The target is the ribosome hibernation promoting factor from Francisellaceae.

Target sequence: MNIQITGRHVEVTDSIKNYVNEKVGKVEHYFDNITSTKVILDVEKDHQVAEAIVTVPGSEFVAKAEDKDLYAAIDMLEDKLARQLKKHKDKMRCNHGE

Starting nanobody, numbered sequentially along the chain: EVQLVESGGGVVQPGGSLRLSCAASGFIESSYNMSWVRQAPGKGPEWVSSILARTDSSYYADSVKGRFTISRDNSKNTLYLQMNSLRPEDTALYYCARESSPRPGKFDKSSQGTLVTVSS

Every structure and binding effect here is predicted by computation, not measured in a laboratory.

The binder's E29 has no lasting contact with the target. Would E29->F strengthen the predicted grip? Yes, it does, and this mutant becomes the baseline. F29 makes no lasting contact either, but binder K65 gains a salt bridge to target E22, so the benefit is probably indirect.

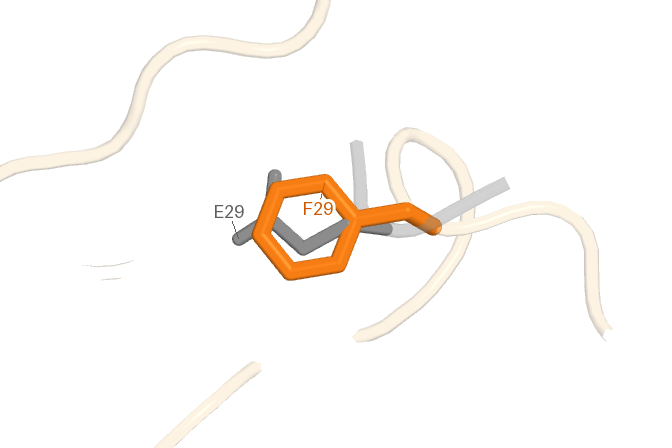
E29->F, with the old side chain gray and the new one orange; target residues, otherwise blue, are too distant to appear. In every panel, a dashed line is a polar contact in that particular model; some don't hold up in repeat predictions, and the text doesn't count them.

Binder E99 lies against target Y71 and hydrogen-bonds to it. Suppose someone swaps in E99->V: is that an upgrade? No, it is a large predicted downgrade, with no reliable bound arrangement. Valine is short, branched and nonpolar, which suggests that this spot prefers a polar group.

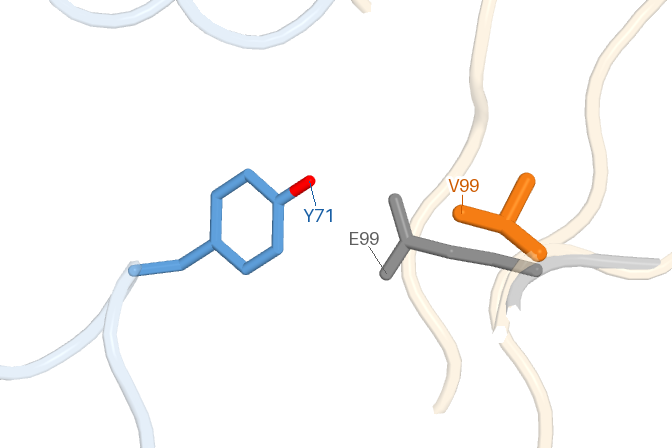
E99->V, laid onto the baseline's pose, with target Y71.

Binder S50 grazes target S15, R54 touches target A72 and forms salt bridges to D69 and D75, and Y59 rests on target N18 and Y19. Is S50->G + R54->P + Y59->L a gain-of-affinity combination? No, predicted affinity falls. G50 and P54 have no steady partners, and L59 keeps only Y19. Losing the positive charge and the aromatic ring could both matter.

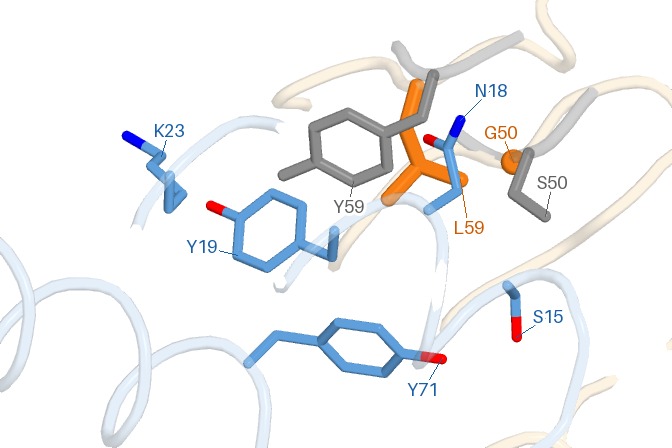
Y59->L and S50->G, with target S15, N18, Y19 and Y71.

Binder Y59 sits on the target helix at N18 and Y19. Would Y59->W tighten or loosen the grip? Tighten it, in the prediction, and W59 joins the baseline. The larger ring covers target S15, N18, Y19 and Y71 and donates a hydrogen bond to the S15 backbone, which likely explains the gain. Binder P104 also reaches Y71.

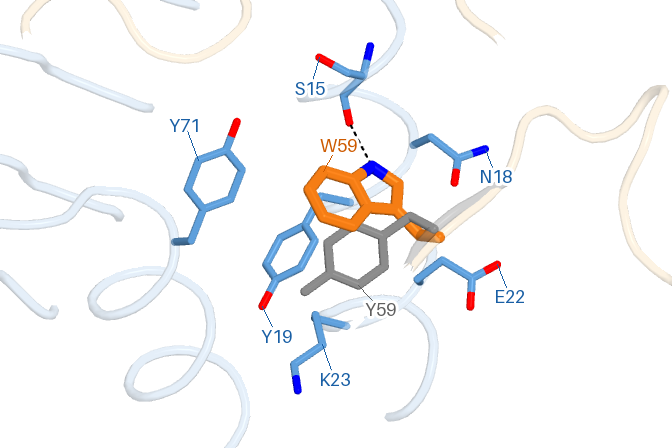
Y59->W, with target S15, N18, Y19 and Y71.

While W59 holds that patch, binder P102 brushes target V43, and P104 nestles against target V43, L70 and Y71. If you try W59->S + P102->Y + P104->W, what do you anticipate? Predicted binding declines. W104 adds contact with target D69 and a hydrogen bond to Q48, but Y102 finds no steady partner and S59 only skims target N18. Losing the ring at 59 plausibly outweighs the additions.

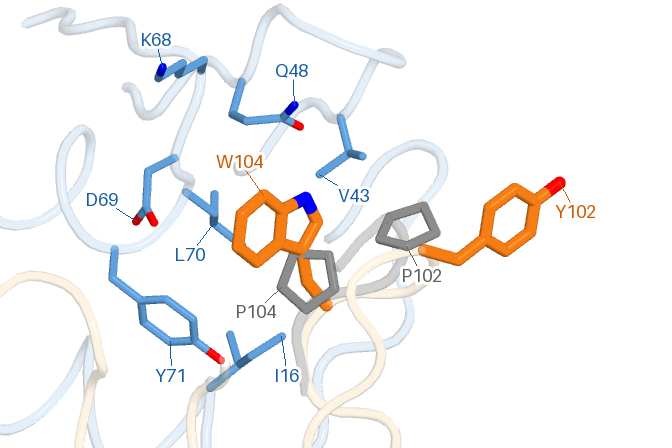
P104->W and P102->Y, with target V43, Q48, D69, L70 and Y71.

Binder L52, W59 and P104 all meet target Y71, and the first two also meet Y19. Would L52->V + W59->I + P104->L strengthen the hold? No, the predicted hold is far weaker, and no dependable pose emerges. All the replacements are hydrophobic, so shape seems to matter, though no single substitution can be blamed.

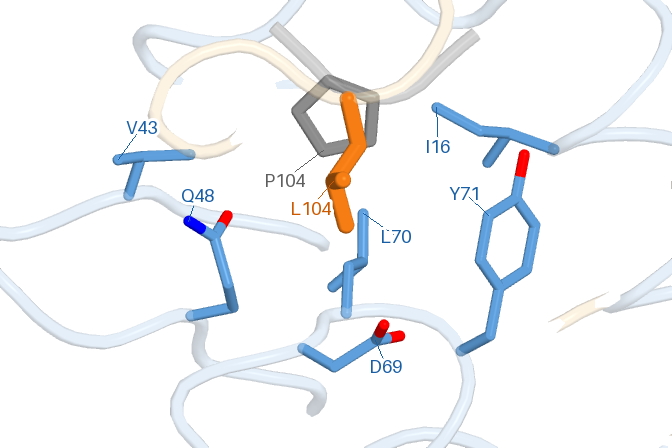
P104->L, with target V43, L70 and Y71.

Binder D56 has no steady partner, E99 hydrogen-bonds to target Y71, and P102 grazes target V43. Would D56->G + E99->D + P102->T be an upgrade? Yes, a predicted upgrade, and all three enter the baseline. G56 makes no steady contact, D99 just brushes Y71, and T102 skims target V43 and Q48. Elsewhere, binder N33 gains a hydrogen bond to target D69, S101 gains a backbone hydrogen bond to Q48, and P104 trades Y71 for target V10. The loops may settle better, but the credit cannot be divided.

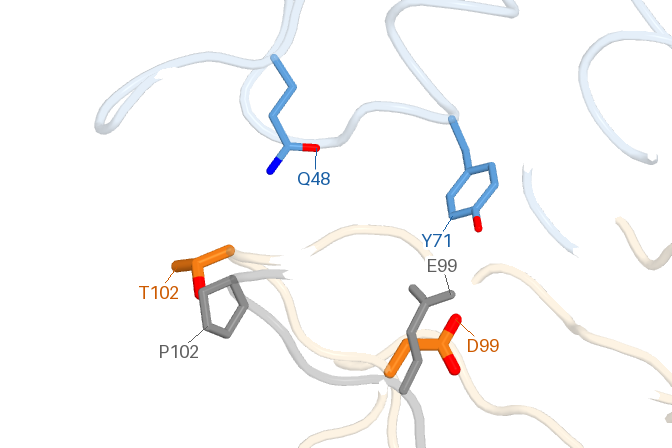
E99->D and P102->T, with target Q48 and Y71.

Binder N33 now hydrogen-bonds to target D69. Is N33->M a gain-of-affinity substitution? No, computed affinity drops sharply. M33 leans on target Y71, but its side chain cannot donate a hydrogen bond, and nonpolar contact appears to be a poor exchange.

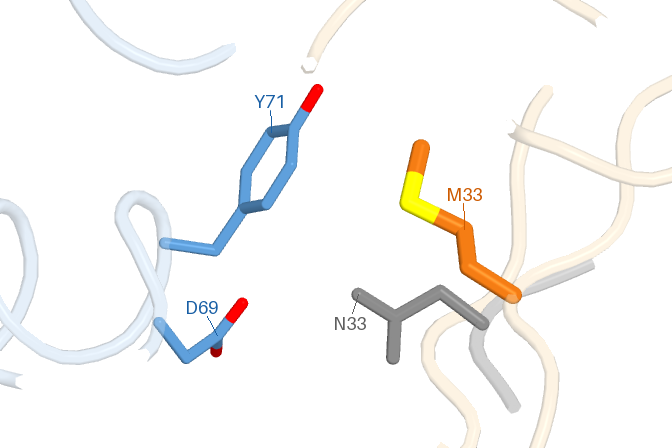
N33->M, with target D69 and Y71.

Alongside that N33 bond, binder R54 touches target A72 and pairs with D75, while W59 engages target S15, N18, Y19 and Y71. Would N33->D + R54->S + W59->L tighten or loosen the grip? Loosen it greatly, by prediction, leaving no trustworthy pose. Adding an acid and removing a base probably clashes with the target's acidic patch, and leucine offers less surface than tryptophan.

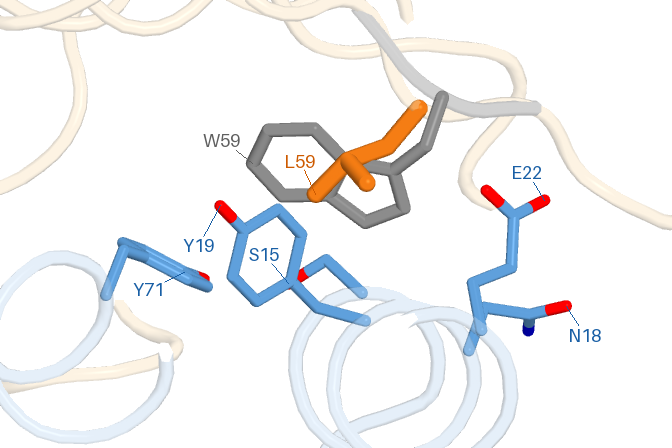
W59->L, laid onto the baseline's pose, with target S15, N18, Y19 and Y71.

The baseline still has R54 paired with target D75, W59 on the helix and D99 grazing target Y71. What would you expect from the conservative R54->K + W59->Y + D99->E? A decline in modelled binding. E99 regains its bond to Y71, and binder Y60 makes a backbone hydrogen bond to target N18. However, K54 merely brushes target D67, Y59 lacks the bond to target S15, and binder N33 and S101 lose their hydrogen bonds. Similar chemistry apparently does not preserve the geometry.

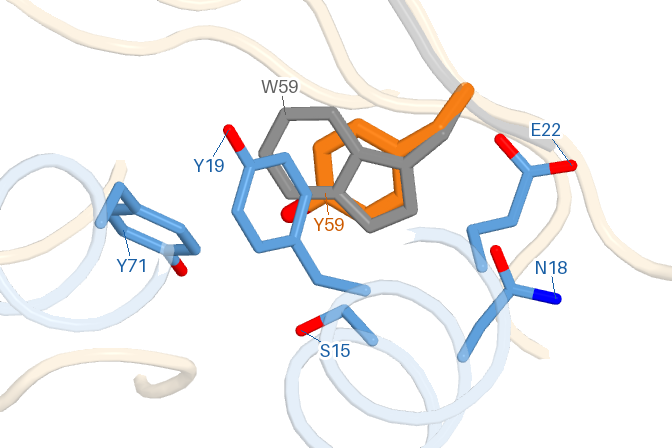
W59->Y, with target S15, N18, Y19 and Y71.

Return to binder N33 and its bond to target D69. Would N33->G strengthen the grip? No, the predicted grip weakens, though less than with methionine. G33 has no steady contact, and binder P104 loses target V10. Both single substitutions point to the value of asparagine's hydrogen bond.

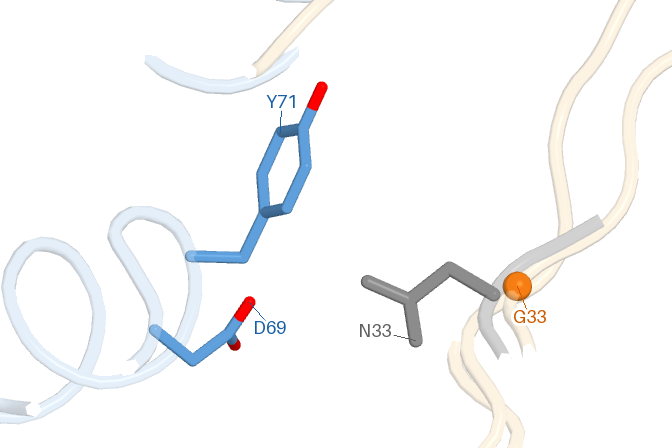
N33->G, with target D69 and Y71.

Binder S101 makes a backbone hydrogen bond to target Q48. Suppose we swap in S101->I: is that an upgrade? No, the prediction is more of a wash, and serine stays. I101 keeps the bond, presumably because it does not depend on the side chain.

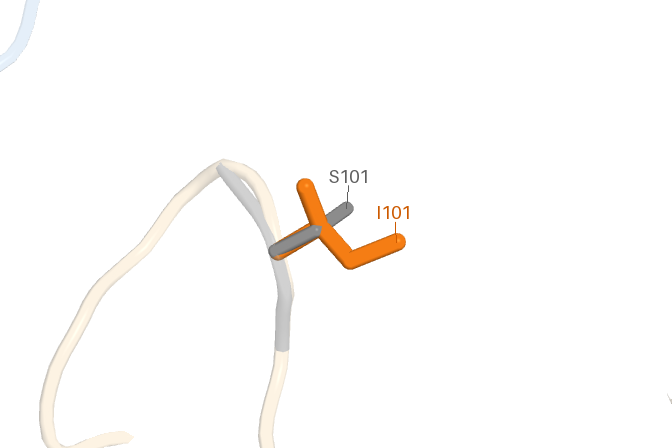
S101->I, with no target residue near enough to draw.

Binder K106 lies along target E11 and T13, forming a salt bridge with E11. Does K106->V gain affinity? No, it reduces predicted affinity. V106 loses these contacts, probably because it is short and uncharged. Binder R54 also leaves target A72 and gains a salt bridge to D67, which does not make up the loss.

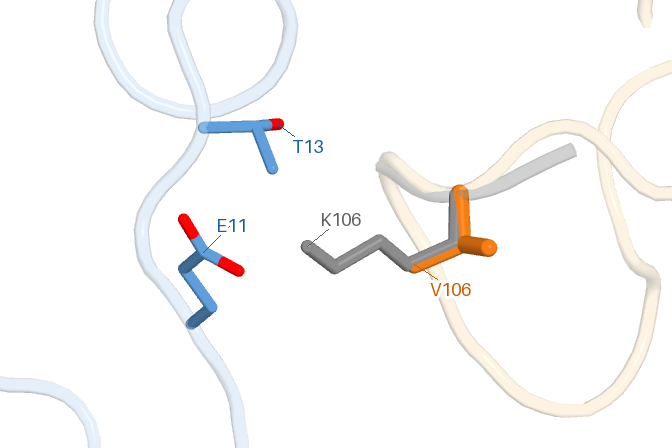
K106->V, with target E11 and T13.

Consider binder S101 again, with its backbone bond to target Q48. Would S101->M tighten or loosen the predicted grip? Neither, likely, and the baseline stands. The bond persists, and the longer side chain finds no new partner.

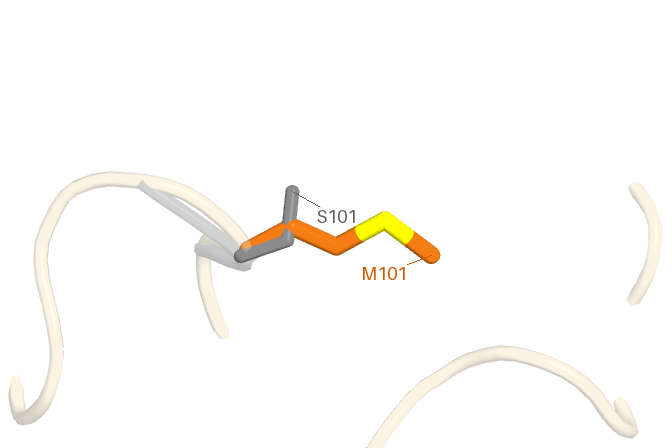
S101->M, with no target residue close enough to show.

Binder W59 bonds to the backbone of target S15 and covers N18, Y19 and Y71. If you try W59->A, what do you anticipate? A steep decline in predicted binding. A59 touches target Y19 and E22, and binder S57 gains hydrogen bonds to target Y19 and K23. Yet binder W47 loses target D14, and S101 loses target Q48. The large ring seems to steady the whole interface.

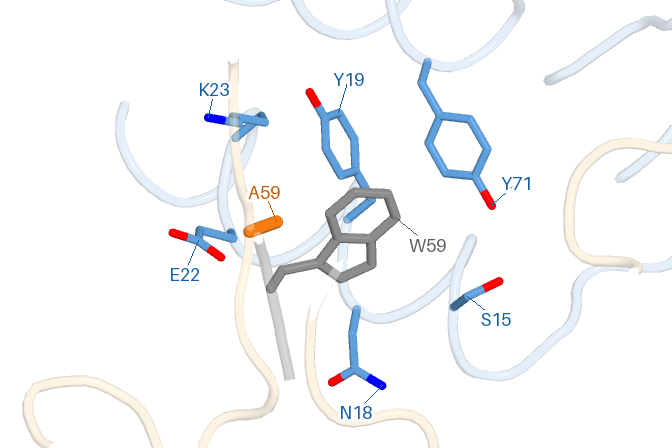
W59->A, with target S15, N18, Y19, E22 and Y71.

Binder S50 only just reaches target S15. Would S50->H strengthen the grip? No, the modelled grip is much weaker. H50 meets target Y71, but binder L52, R54 and P104 lose target Y19, A72 and V10, respectively. The added bulk probably pushes the surfaces out of register.

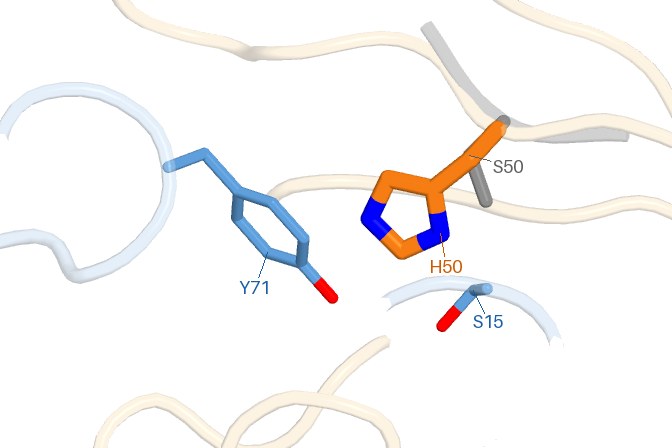
S50->H, with target S15 and Y71.

The best design in the series carries E29->F + D56->G + Y59->W + E99->D + P102->T. It is predicted to bind far better than the start, with a confidently modelled interface.

Its sequence: EVQLVESGGGVVQPGGSLRLSCAASGFIFSSYNMSWVRQAPGKGPEWVSSILARTGSSWYADSVKGRFTISRDNSKNTLYLQMNSLRPEDTALYYCARDSSTRPGKFDKSSQGTLVTVSS

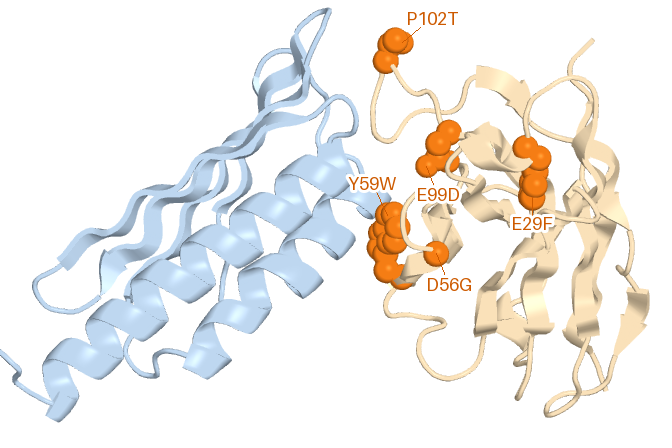
The final complex, with the target pale blue, the binder pale orange and side chains that differ from the start as orange spheres.

So what does this target want? The predictions favor tryptophan at binder position 59, flanked by W47 and L52, over target D14, S15, N18, Y19 and Y71, with P104 against the hydrophobic target residues V10, V43 and L70. Around these, they favor partners for the target's acids: a hydrogen-bonding N33 for D69, and positive R54, K65 and K106 for D75, E22 and E11. Single substitutions support W59, N33 and K106, while the others rest on combined changes or contacts alone.

The predictions also favor phenylalanine over glutamate at binder position 29 and an acidic residue at 99, while 101 bonds through its backbone and tolerates the side chains tried. They disfavor bulk at 50, valine at 99, a smaller residue at 59, and the loss of the polar groups that meet the target's acids.